User: The target is the ATP synthase F1 sector epsilon subunit from Bacteroidota.

Target sequence: MILEIVTPEAILYRGKVKIVTLPGVKGSFQILENHAPIVSLLEKGTLSFKESESPAVFMQEHFIQEKGEYALPIEGGVVEQKDNRIIVLAQ

Starting binder: SMPEEIVERAKKIIRKAYPERVADVKVALVREFAEKHPGEILEYYEMLAELIKKRDRRGTLKLITLMIGKVKEQEAAEAPTGGGAAANQ

Predicted starting complex, target first:
Amino acid sequence: MILEIVTPEAILYRGKVKIVTLPGVKGSFQILENHAPIVSLLEKGTLSFKESESPAVFMQEHFIQEKGEYALPIEGGVVEQKDNRIIVLAQ
Amino acid sequence: SMPEEIVERAKKIIRKAYPERVADVKVALVREFAEKHPGEILEYYEMLAELIKKRDRRGTLKLITLMIGKVKEQEAAEAPTGGGAAANQ
Repeated sequence: MILEIVTPEAILYRGKVKIVTLPGVKGSFQILENHAPIVSLLEKGTLSFKESESPAVFMQEHFIQEKGEYALPIEGGVVEQKDNRIIVLAQ
Repeated sequence: SMPEEIVERAKKIIRKAYPERVADVKVALVREFAEKHPGEILEYYEMLAELIKKRDRRGTLKLITLMIGKVKEQEAAEAPTGGGAAANQ
């Protein structure tokens, strides 16, 4: 599935990923391939993912790499998942 | 209808202000709000248009997040089992 992470200032990531973990308002949750279409609010917390291929866009200086995953602290936002595409509008 | 006309106006200004894929997501979120809150869409469109005109991208994202927050609050209030318990019968 394809992940795009967008802030008001820039696109931070665009690439194929295996799993995305997001800080939802009802708790942390994960998106895997074939997840049902969703729109969810995100709260302050940590977005993380495992890449599956080299990304087309990667502003690596914004991310922390831990145990084979990349992590991004966010202040909140919105995620839309549809058709194996995940777009995070991060604050 | 008027709500759909307003969404089409929002689509035009958003597609001018953002790359296509980001714009499509923002338009989809505005449309979802317009479907759930048709009586409020004009007011929120006017705020959105002003923020985009000012090139206030941080404010634009905050407004869209607020709009989706209102959609999600309404969905939670409509939950049959939870609503019944909260209503004290």

All structures and binding effects here are computed estimates that only experiments could confirm.

The first trial is V22M. In binder helix 2, V22 rests against target V6. What does methionine do?

Reply: It is computed to be strongly unfavorable. No reliable binding pose emerges, possibly because the longer side chain crowds a space suited to valine. V22 stays.

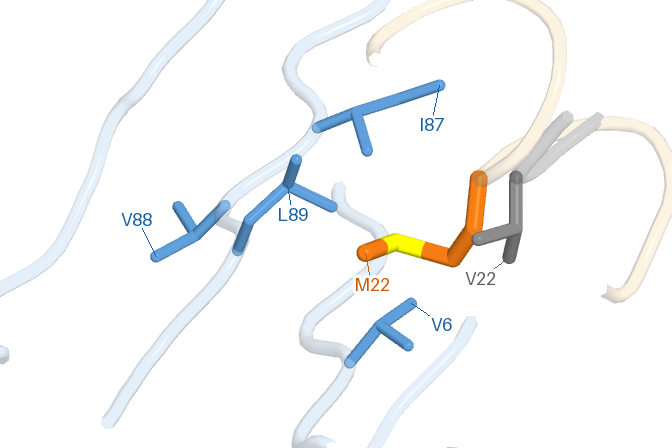
V22M overlaid on the earlier pose, with the old side chain gray, the new one orange, and target V6, I87 and L89 blue. The close-ups each come from a single predicted structure, whose polar contacts are dashed; a bond that most other predictions lack is treated as absent in the text.

User: G69, in binder helix 4, only grazes target L41. What about G69R?

Reply: This mutation is computed to be favorable and is carried forward. Arginine lies against target L41, so its long stem probably covers surface that glycine leaves exposed.

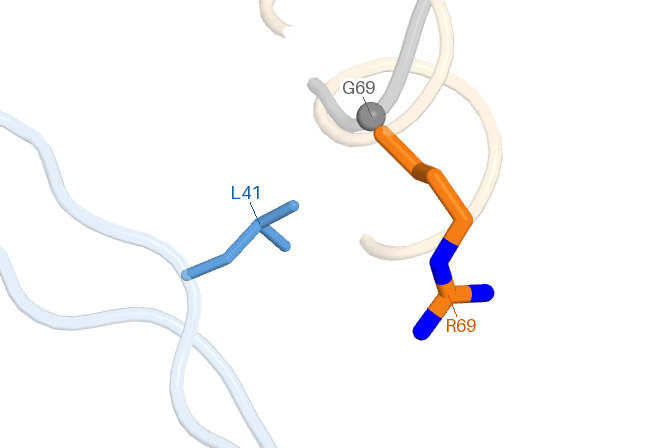
G69R beside target L41.

User: With R69 now against target L41, how does R69Y compare?

Reply: Tyrosine is computed to be highly unfavorable, leaving the binder's placement uncertain. A rigid ring may fit poorly where a flexible, charged chain can adapt. R69 remains.

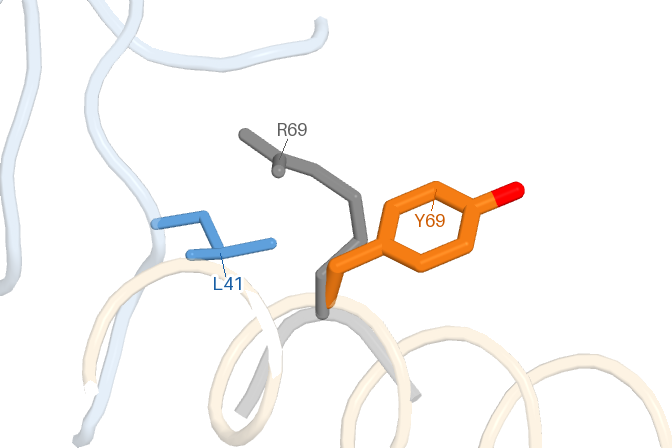
R69Y overlaid on the earlier pose, near target L41.

User: What if V22M, at the contact with target V6, is repeated with R69 present?

Reply: Again it is computed to be strongly unfavorable, with no dependable pose. The limitation seems local to position 22, which keeps its valine.

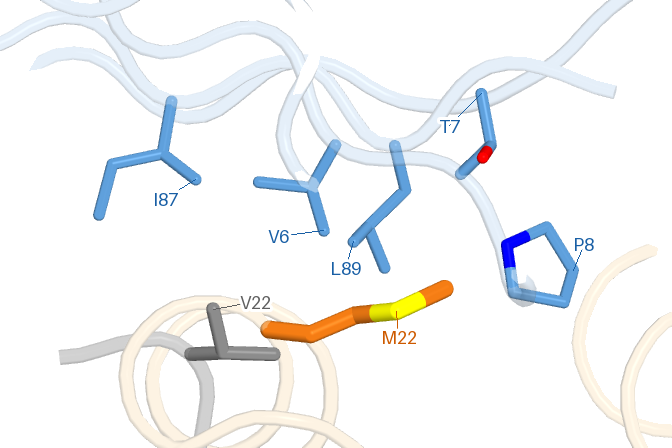
V22M with target V6, P8, I87 and L89.

User: T65 in binder helix 4 touches target V78 and hydrogen-bonds to target Q91. How does T65I fare?

Reply: It is computed to be very unfavorable and is dropped. The complex becomes uncertain, plausibly because isoleucine adds bulk and lacks the hydroxyl for that hydrogen bond.

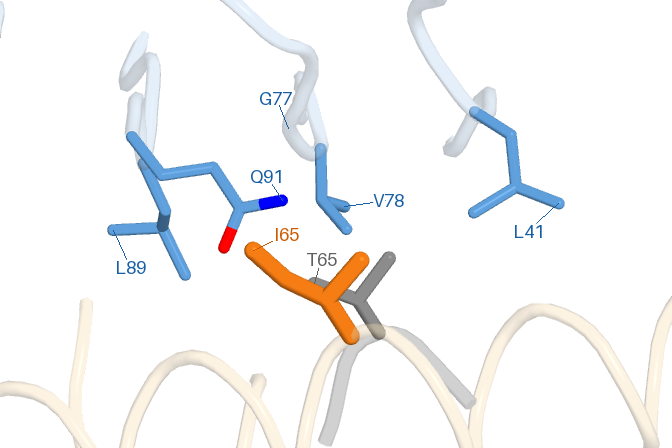
T65I among target L41, V78 and Q91.

User: Back at the arginine touching target L41, what does R69L do?

Reply: Leucine is computed to be strongly unfavorable and yields no trustworthy pose, so R69 stays. Taken with tyrosine, this suggests that hydrophobic bulk alone does not explain arginine's benefit.

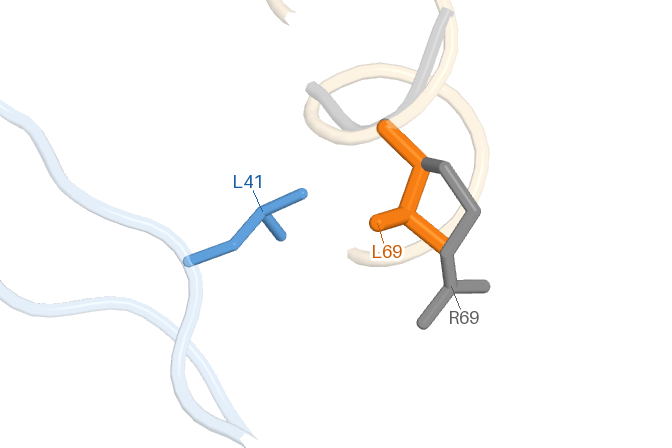
R69L overlaid on the earlier pose, beside target L41.

User: I68 in binder helix 4 also contacts target L41. What about I68E?

Reply: The change is computed to be highly unfavorable and is set aside. No convincing pose results, perhaps because burying a carboxylate against nonpolar side chains is costly.

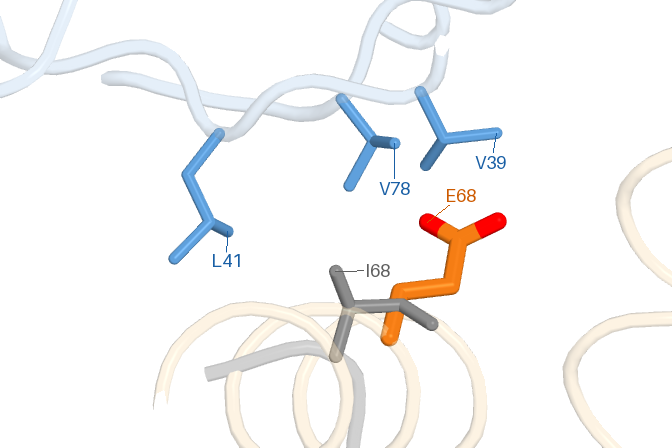
I68E overlaid on the earlier pose, near target V39, L41 and V78.

User: And I68L, at that same contact with target L41?

Reply: This is computed to be strongly favorable, making G69R/I68L the best design so far. L68 reaches target V39, L41 and V78, while binder V22 and K26 gain contact with target L89. Leucine's different branching probably seats both helices better.

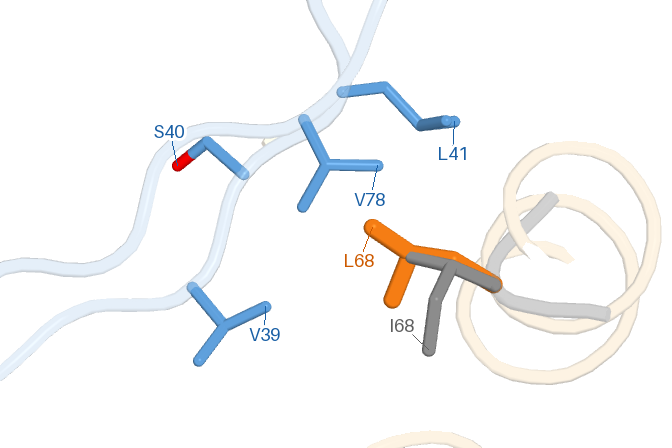
I68L with target V39, S40, L41 and V78.

User: R21 in binder helix 2 now forms a salt bridge with target E4 and leans on target R85 and I87. What happens with R21Y?

Reply: It is computed to be very unfavorable, so R21 is kept. The binder has no clear placement, and losing the charge that pairs with target E4 is a likely cause.

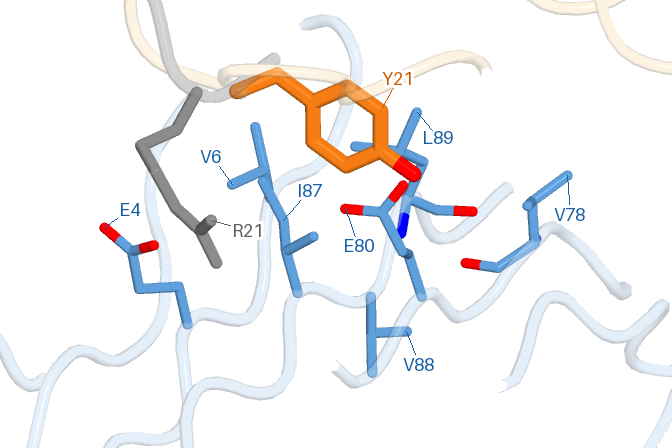
R21Y overlaid on the earlier pose, near target E4, E80 and I87.

User: L29 in binder helix 2 meets target V78. How does L29A do?

Reply: It is computed to be roughly neutral, and L29 stays. Alanine makes no lasting target contact, but binder V25 gains packing against target V78, and binder R21 against target E4, which may compensate.

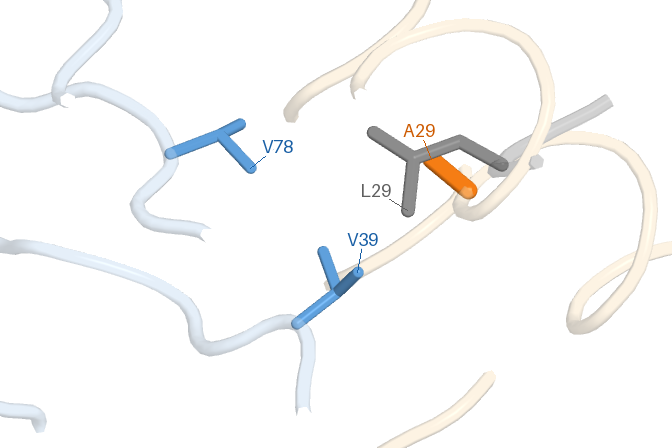
L29A near target V39 and V78.

User: A86, in the binder's tail, has no stable target contact. Does A86Y matter?

Reply: The effect is computed to be negligible, probably because tyrosine does not engage the target either. A86 is retained.

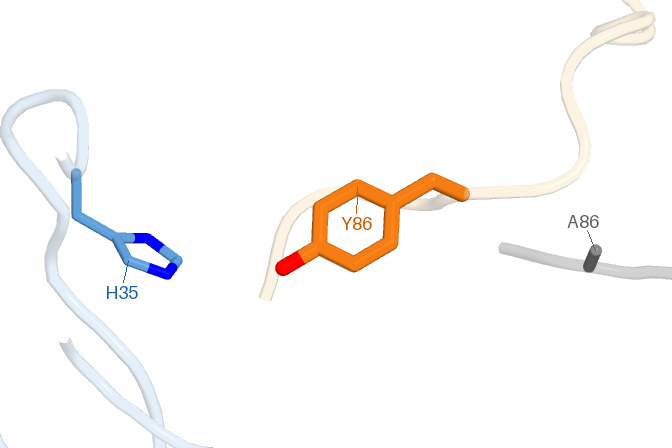
A86Y near target H35, with the old binder overlaid on the new pose.

User: L61 in binder helix 4 nestles against target P8, L89 and Q91. What about L61W?

Reply: Tryptophan is computed to be strongly unfavorable, with no reliable complex. Its double ring may be too large for this site. L61 stays.

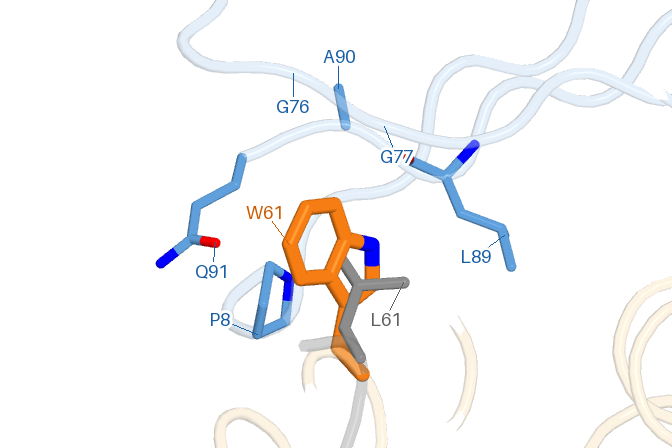
L61W among target P8, L89 and Q91.

User: E32 in binder helix 2 lacks a persistent target contact. How does E32M fare?

Reply: It is computed to be favorable and joins the best design so far. Methionine makes no consistent contact either, so the contacts do not explain the gain.

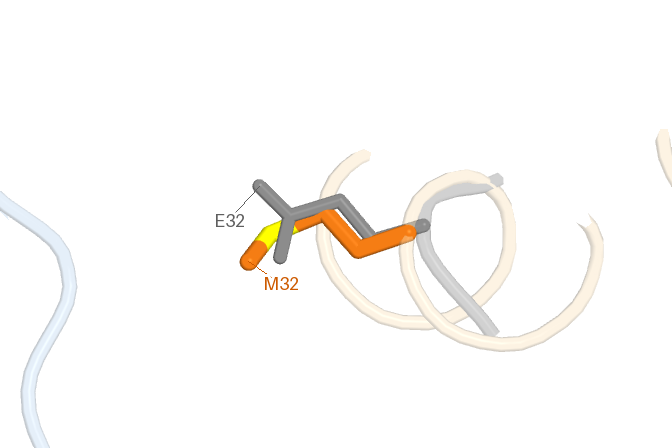
E32M, with no target residue close enough to draw.

User: With M32 in place, what does L29V do to the leucine contact with target V78?

Reply: Valine is computed to be favorable and is carried forward. It only brushes target V39 and V78, but binder M32 now meets target V39, while binder T65 loses target V78. A shorter side chain may let methionine approach, an option absent when alanine is paired with E32.

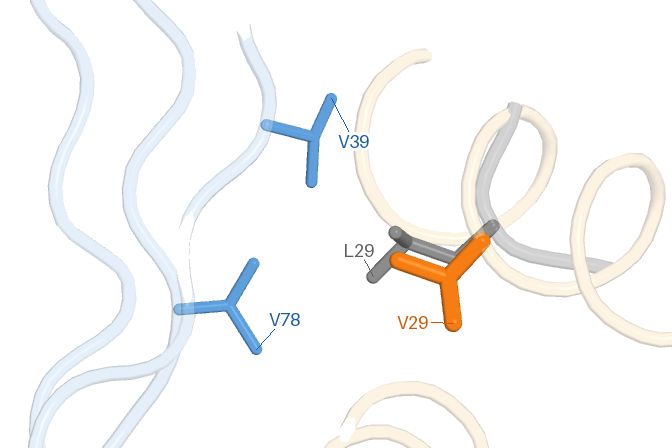
L29V beside target V39 and V78.

User: I64 in binder helix 4 just skims target V78. What about I64Y?

Reply: This is computed to be highly unfavorable, so I64 remains. Tyrosine holds no regular target contact, though binder T65 gains one with target L41. The contacts leave the penalty unexplained; the ring might disturb the binder's own packing.

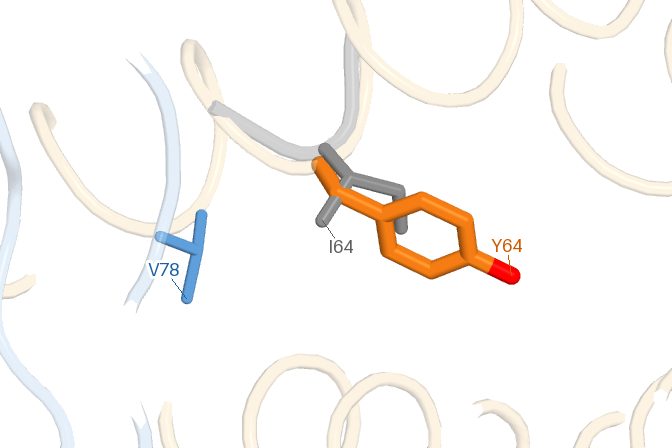
I64Y near target V78.

User: G82, in the binder's tail, makes no sustained target contact. What does G82E do?

Reply: It is computed to be about neutral and is not adopted. Glutamate also finds no steady partner, presumably remaining in solvent.

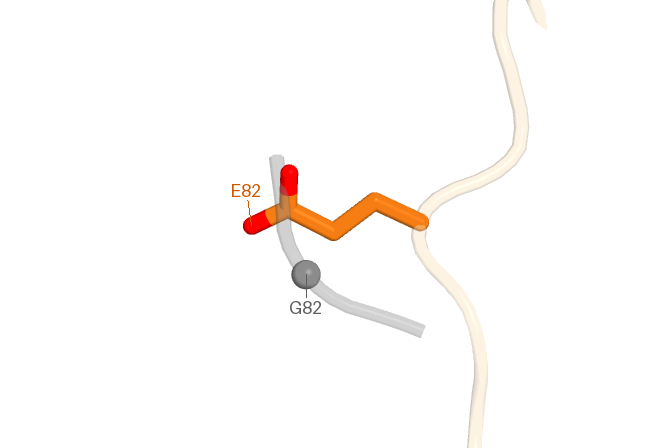
G82E, with the old binder overlaid on the new pose and no target residue close enough to draw.

User: R57 in binder helix 4 lies against target P8. How does R57K compare?

Reply: The swap is computed to be essentially neutral, and R57 stays. Lysine keeps the contact, suggesting that either long carbon stem serves.

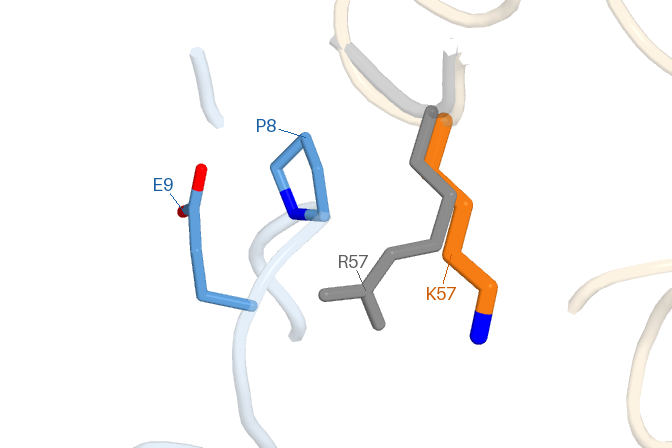
R57K beside target P8 and E9.

User: What about L61F, replacing the leucine against target P8, L89 and Q91?

Reply: Phenylalanine is computed to be strongly unfavorable, so L61 is kept. The ring retains those contacts and adds target G77 and A90, but binder T65 loses its hydrogen bond to target Q91. As with tryptophan, extra bulk probably distorts the fit.

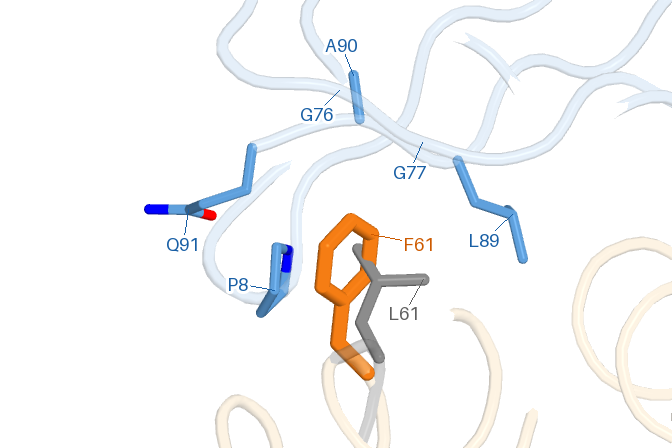
L61F among target P8, G77, L89, A90 and Q91.

User: Which design ranks best overall?

Reply: The one carrying L29V/E32M/I68L/G69R, which is computed to be far more favorable than the start and has a confidently predicted interface.

Its sequence: SMPEEIVERAKKIIRKAYPERVADVKVAVVRMFAEKHPGEILEYYEMLAELIKKRDRRGTLKLITLMLRKVKEQEAAEAPTGGGAAANQ

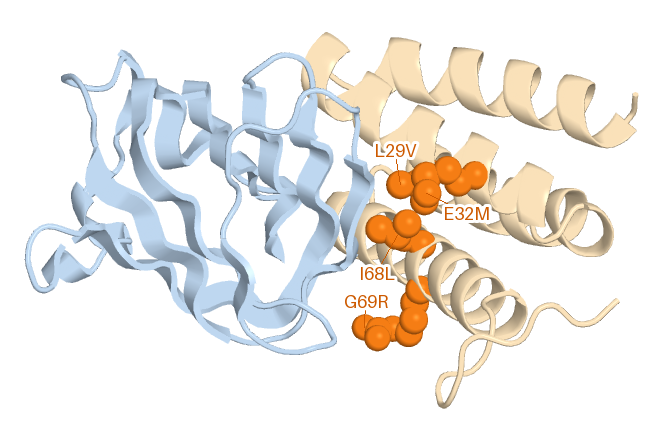
The final complex, with the target pale blue, the binder pale orange and side chains that differ from the start as orange spheres.

User: What does this target want from a binder?

Reply: The predictions favor two helices presenting modestly sized aliphatic side chains to the target's strands. Binder V22 covers target V6 and L89, binder L61 meets target P8, L89 and Q91, and binder L68 spans target V39, L41 and V78. Binder V25 and K26 also touch target L89, though neither is varied. A compact V29 is preferred alongside M32, which reaches target V39.

Around this core, the predictions favor specific polar partners. In the final model, binder R21, R58 and R69 form salt bridges with target E4, E9 and E43, respectively. Binder T65 hydrogen-bonds to target Q91, and binder K72 to the backbone of target V39. Of these, only R21, T65 and R69 are tested by mutation.

The predictions argue against aromatics at binder positions 21, 61, 64 and 69, methionine at 22, isoleucine at 65, glutamate at 68 and leucine at 69. The tail mutations and lysine at 57 make little difference. Overall, they favor matching the target's shape while preserving its polar contacts over simply adding bulk.